# Mutating a minibinder against a PRD domain-containing protein

The target was a PRD domain-containing protein from *Liquorilactobacillus uvarum*.

Target sequence: MAINLVEKELDVNLPQTEITAIAMHFINSQVINIPSITDNTFNLISVKAISYVESYFNIRIDQNGFSYNRFIMHLRYYLIRISENKQIVDEASTAMIRTFKQESPKIYKCTKQIVVMIDEILNSKSTDDEMFYLMIYVKRIVVKSLNNKE

Starting binder sequence: SLEGLSEEEKEKVRREMEAEMAKAFLDVLLKNPDVPPDGKEVIRLAIESYNVWKKFVKAKSTDLDKAEKLYKKWKKLDKKQKKAFKEYKKKENQ

Folding the sequences together gives this model.
Amino acid sequence: MAINLVEKELDVNLPQTEITAIAMHFINSQVINIPSITDNTFNLISVKAISYVESYFNIRIDQNGFSYNRFIMHLRYYLIRISENKQIVDEASTAMIRTFKQESPKIYKCTKQIVVMIDEILNSKSTDDEMFYLMIYVKRIVVKSLNNKE
Amino acid sequence: SLEGLSEEEKEKVRREMEAEMAKAFLDVLLKNPDVPPDGKEVIRLAIESYNVWKKFVKAKSTDLDKAEKLYKKWKKLDKKQKKAFKEYKKKENQ
């Protein structure tokens, strides 16, 4: 069997990116109602989250940019999971959060503010694993915004 | 862990986590009555294809015969999913 050719084909054509692209299509669809979160609630949370990031890092986020759209998409995923009480639990996240807190303390603190705001609005309890996933997207949008200024 | 990850390893972790979040979202949408039947078929195929892929990744270092069967199953599902998604998107533009 040509196992090396199979592995090379799979590296180029990653199923992780395919399922993410499909989810992205459906979350952006105007036809799909998200039954557990109203558009007004989602819009309120989104505006507050962006405001926290912009204020905390003294930046302007390009709301037509790829990083913004990815952040908003994953924020919508986050809110749907919490509203359905299906919070992600992954034992590996605690170690990754500790590393992230040490390397990017501002990202950690900003994301914690966002999580507290979300839990307050939704009367919910986010897990550390959900906070870790959100930290990844906050860092991505911040880094892109700082790089684009130059 | 306490060891630093390379940038490539961090990107791989990010992709894996994004895919798990995407699957979780699609699992919720599969129950949503506003999703039309051909949209649910795309979602079902996407989830099944991804799950078979994960089984392949787990098997490929320990059981090559199992890995080969899973790869063939995944390739068939992947082709079917791509066709269904392409057709679904075309109907949305009409």

All structures and binding changes described here were computed predictions, not measurements.

## Round 1: A to I at position 22 and K to Q at position 31

Incorporating these two first-helix mutations was predicted to reduce affinity. Originally, A22 rested against target T20, and K31 lay near the like-charged target K86. The variant could not be placed reliably, so neither mutation could be singled out.

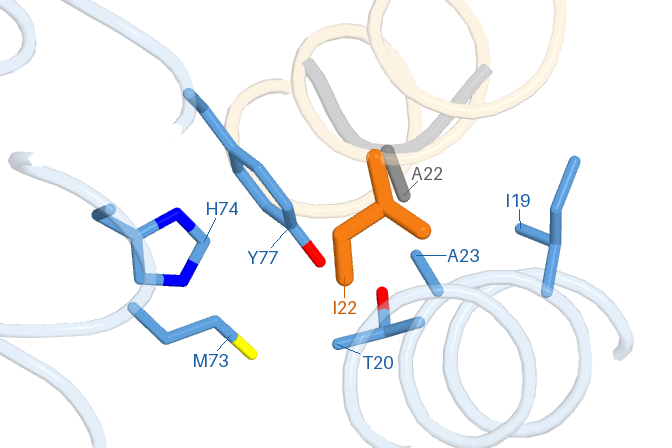
A to I at position 22, overlaid on the earlier pose near target T20 and A23, with the old side chain gray, the new one orange and target residues blue. Only one of the repeated predictions is pictured each time, with dashes for its possible hydrogen bonds; only those that persist from model to model count as bonds in the text.

## Round 2: E to D at position 18

Predicted binding improved after this first-helix mutation, which was kept. Aspartate retained glutamate's salt bridges to target R70 and R140 and added hydrogen bonds to target H74 and Y137. The shorter side chain probably positioned its carboxylate better among these partners.

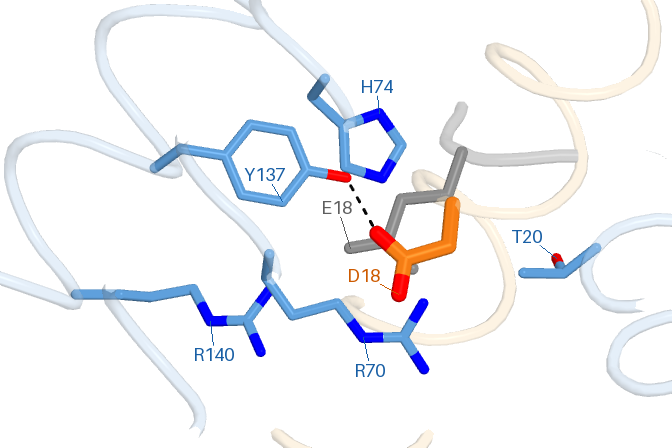
E to D at position 18, with target R70, H74, Y137 and R140.

## Round 3: F to M at position 25

Computationally, the binder carrying M25 bound less well than the best design so far. From the first helix, F25 had contacted target A23, I27, Y77 and I80. The variant's placement was uncertain, but flexible methionine may have filled this hydrophobic patch less well than a ring.

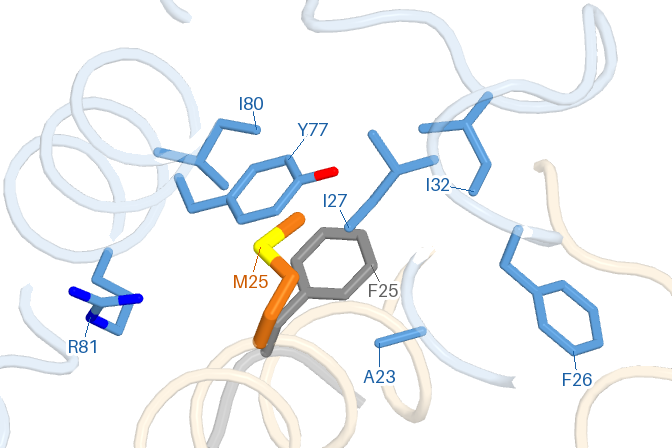
F to M at position 25, with target A23, I27, Y77 and I80.

## Round 4: M to I at position 21

The outcome of placing isoleucine here was a predicted loss of binding. M21, in the first helix, had reached target H74, Y133 and Y137. I21 kept only the tyrosines, and the binder shifted, suggesting that a shorter, branched side chain fitted poorly.

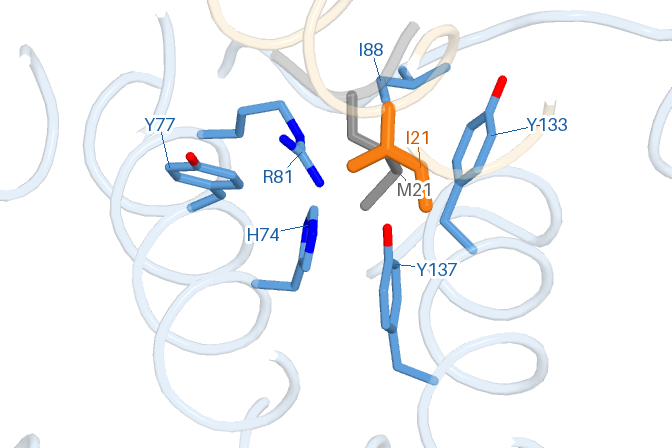
M to I at position 21, with target H74, Y133 and Y137.

## Round 5: L to F at position 26

Introducing F26 lowered predicted binding sharply. Leucine at this first-helix position had lain against target I19 and A23. The ring may have been too bulky, although no dependable structure emerged to show it.

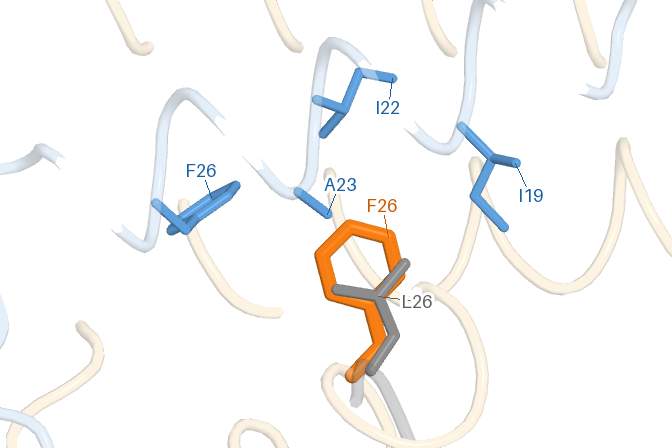
L to F at position 26, with target I19, I22, A23 and F26.

## Round 6: E to Y at position 3 and A to G at position 22

Incorporating this pair was predicted to reduce affinity. In the binder's N-terminal loop, Y3 reached target F100, whereas E3 had no consistent partner. G22 lost alanine's contact with target T20 and only grazed target A23. Glycine may also have loosened the helix, but its effect was not isolated.

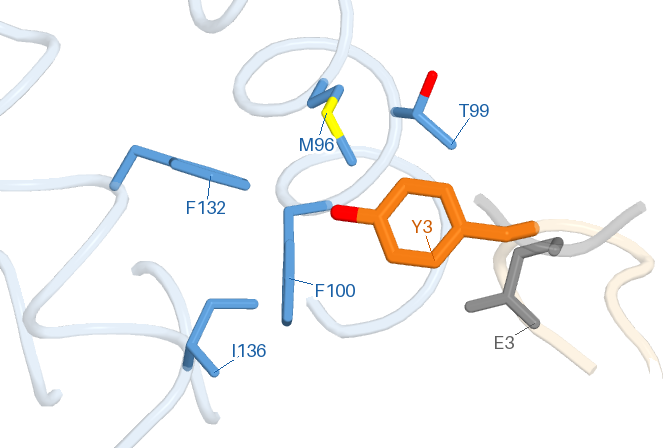
E to Y at position 3, with the old binder overlaid on the new pose near target M96 and F100.

## Round 7: L to W at position 2 and M to R at position 17

Predicted binding fell after these two mutations. Unlike L2, which had no stable contact, W2 met target M96 and F100 and hydrogen-bonded through its backbone to target E103. In the first helix, R17 kept methionine's contacts with target Y133 and I136 and added target F132. The added contacts did not explain the loss, though a charge on this hydrophobic surface may have been costly.

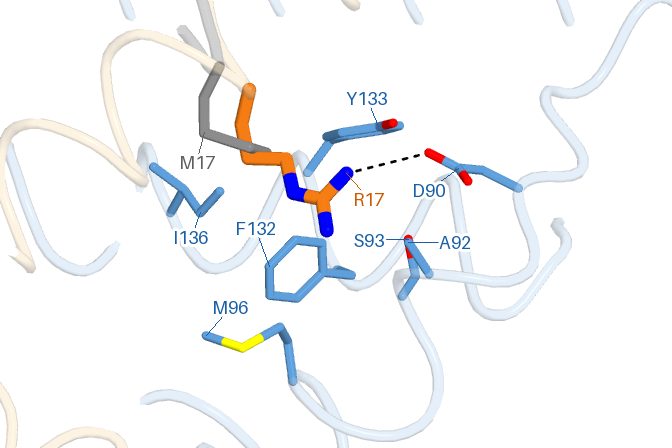
M to R at position 17, with target F132, Y133 and I136.

## Round 8: L to R at position 26

Computationally, the binder carrying R26 bound far less well than the best design so far, and its position on the target was unresolved. Like phenylalanine, arginine is larger than leucine, and it also brought a charge to a site facing nonpolar target I19 and A23. Both results suggested a need for a compact hydrophobe.

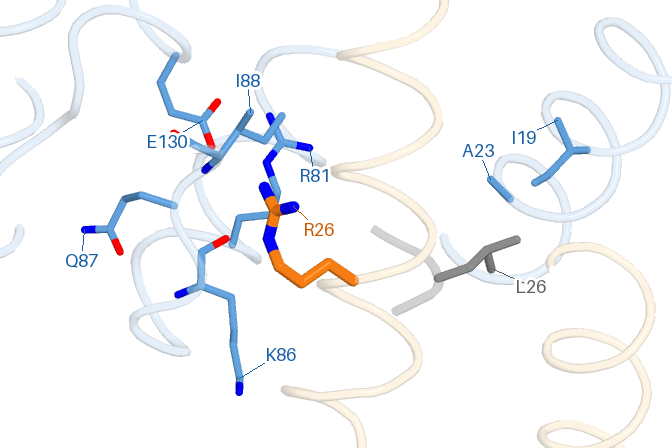
L to R at position 26, overlaid on the earlier pose near target I19 and A23.

## Round 9: K to S at position 60

The outcome of this second-helix mutation was a predicted loss of binding. K60 had made no lasting target contact. S60 hydrogen-bonded to target N40, but with the binder in a different orientation, so that bond was not simply added to the existing interface.

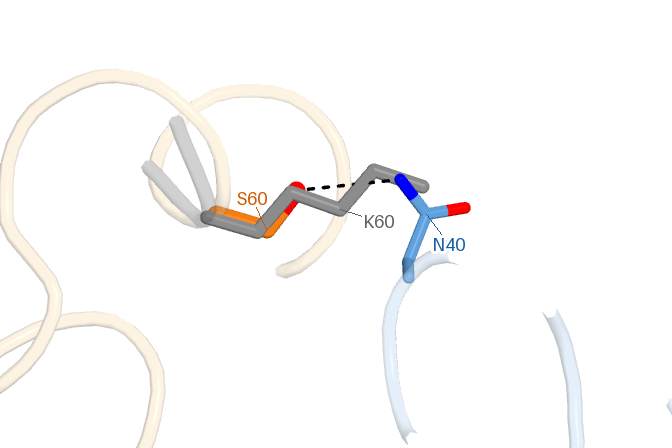
K to S at position 60, with the old binder overlaid on the new pose near target N40.

## Round 10: R to F at position 14

Introducing F14 raised predicted binding, and the mutation was carried forward. R14, in the first helix, had pressed against target R140, bringing two positive charges together. Phenylalanine kept that contact and added target I136, probably replacing repulsion with useful packing.

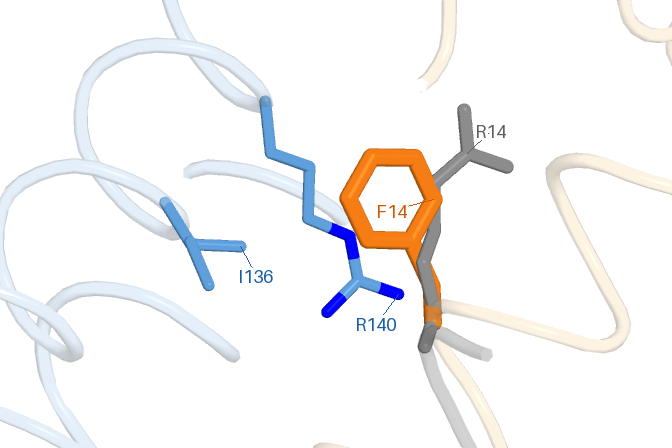
R to F at position 14, with target I136 and R140.

## Round 11: K to E at position 31

Incorporating E31 was predicted to boost affinity, and it was retained. Reversing the charge at the end of the first helix turned a likely repulsion from target K86 into a salt bridge. Binder A24 also gained contact with target I88.

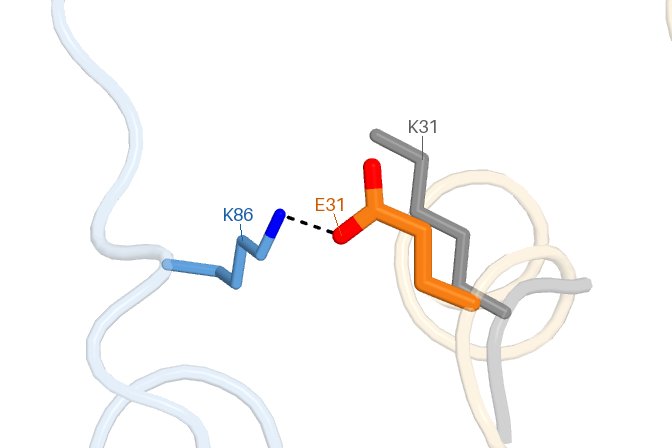
K to E at position 31, with target K86.

## Round 12: M to H at position 21

Predicted binding dropped steeply after the change to histidine. M21 by then touched target H74, I88, Y133 and Y137. H21 lost target I88 but hydrogen-bonded to target Y137. That bond apparently could not compensate for putting a rigid, polar ring in a largely hydrophobic pocket.

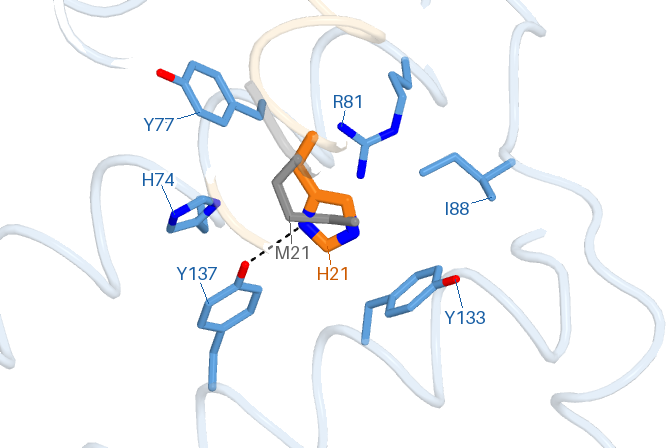
M to H at position 21, with target H74, I88, Y133 and Y137.

## Round 13: M to Q at position 17

Computationally, the binder carrying Q17 bound less well than the best design so far. Methionine had nestled against target Y133, I136 and Y137. Glutamine still packed against only I136, while hydrogen-bonding to target R140 and, through its backbone, to target Y137. Nonpolar coverage seemed to be worth more here than hydrogen bonds.

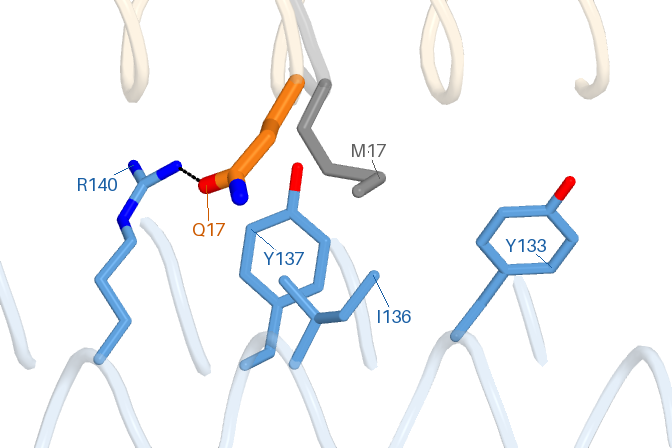
M to Q at position 17, with target Y133, I136, Y137 and R140.

## Round 14: M to A at position 21

The outcome of shrinking this residue was a large predicted loss of binding. Of methionine's partners, alanine reached only target Y133, and neighboring binder residues M17 and A22 lost contacts too. Together with the isoleucine and histidine results, this suggested that the pocket needed a long, flexible, nonpolar side chain.

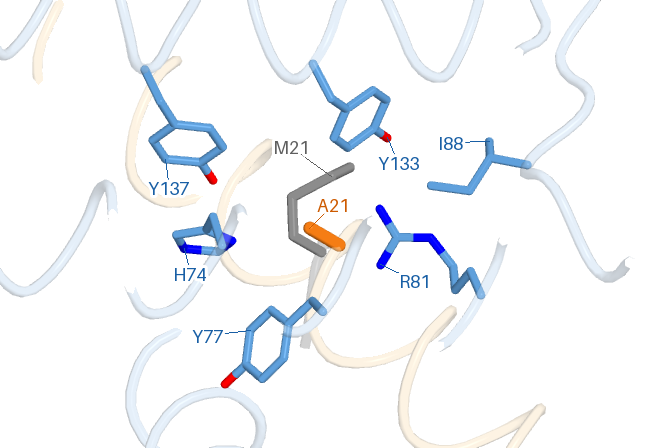
M to A at position 21, with target H74, I88, Y133 and Y137.

## Round 15: E to L at position 16 and V to L at position 28

Introducing these first-helix leucines raised predicted binding, and both were kept. E16 had only brushed target Q16, and L16 had no regular partner. L28 retained valine's contacts with target E84 and K86 but lost target R81.

Elsewhere, binder E11 gained a salt bridge to target R140 as binder D18 lost its own, and binder F14 reached target R70 and Y137. This rearrangement, or leucine's strong helix preference, may have helped, but neither mutation could be credited alone.

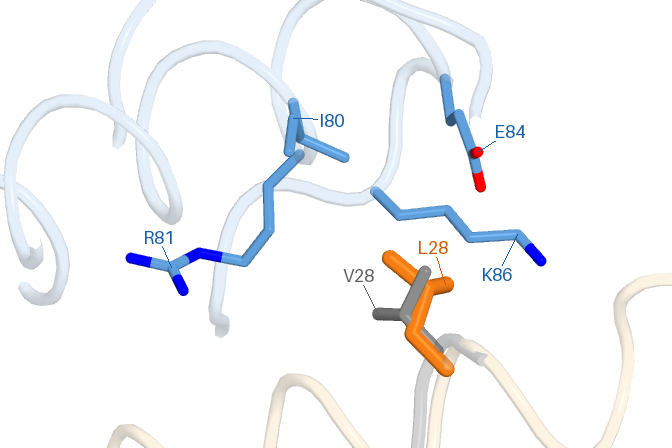
V to L at position 28, with target R81, E84 and K86.

## Round 16: D to E at position 18

Incorporating the original glutamate was predicted to reduce affinity greatly. E18 kept the salt bridge to target R70 and touched target H74, but lost aspartate's hydrogen bond to target Y137. Binder F14 also lost contact with target R70. As in round 2, side-chain length appeared to matter even when charge was unchanged.

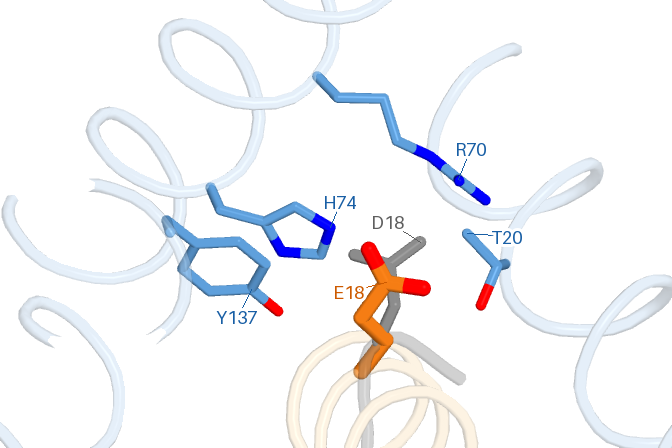
D to E at position 18, with target R70, H74 and Y137.

## Round 17: A to L at position 22 and E to W at position 92

Predicted binding was much weaker after this pair of mutations. A22 had fitted against target I19 and T20, whereas L22 met target T20, A23 and M73, and the binder shifted. In the third helix, W92 gave up glutamate's hydrogen bond to target H25 and found no steady replacement. Crowding, the lost bond or both could have been responsible.

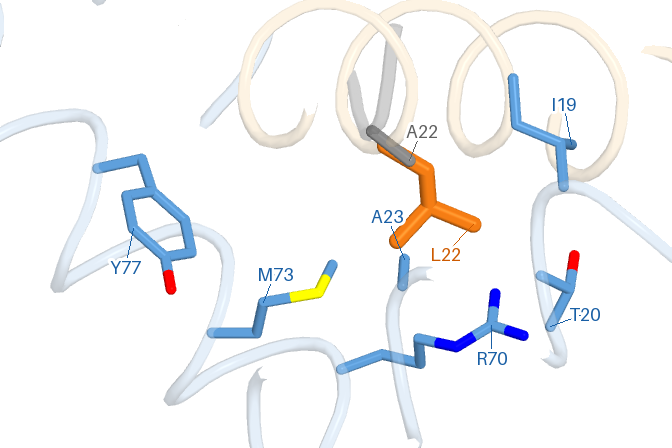
A to L at position 22, with target I19, T20, A23 and M73.

## What the target wants from a binder

The best design came from round 15 and was predicted, with a confidently modelled interface, to bind far better than the start. It carried the new residues F14, L16, D18, L28 and E31.

Final binder sequence: SLEGLSEEEKEKVFRLMDAEMAKAFLDLLLENPDVPPDGKEVIRLAIESYNVWKKFVKAKSTDLDKAEKLYKKWKKLDKKQKKAFKEYKKKENQ

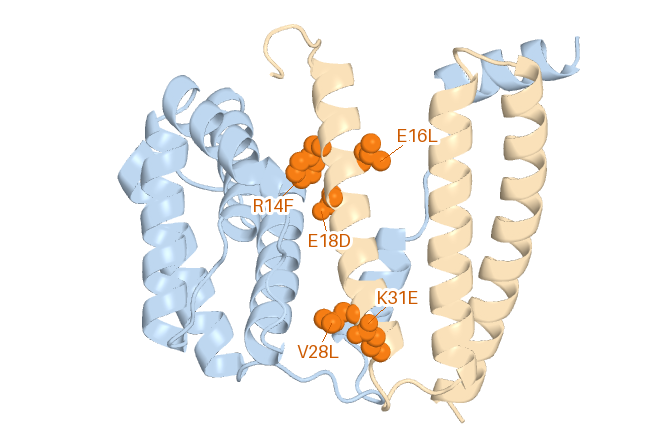
The final complex, with the target pale blue, the binder pale orange and the mutated side chains as orange spheres.

The predictions favored a hydrophobic face on the binder's first helix. Methionines at positions 17 and 21 suited the surface around target I136 and Y137, phenylalanine at 25 covered target A23, I27 and Y77, and leucine at 26 fitted beside target I19. Alanine at 22 fared best, although its replacements were tested only alongside other mutations. The second and third helices added contacts with target I22, H25 and F26, mostly untested by mutation.

Near the target's positive charges, the predictions favored a short acid at position 18 facing target R70, glutamate at 31 facing target K86, and an aromatic ring at 14 against target R140. They disfavored positive residues at 14 and 31, larger residues at 26, and trading nonpolar packing at 17 or 21 for hydrogen bonds.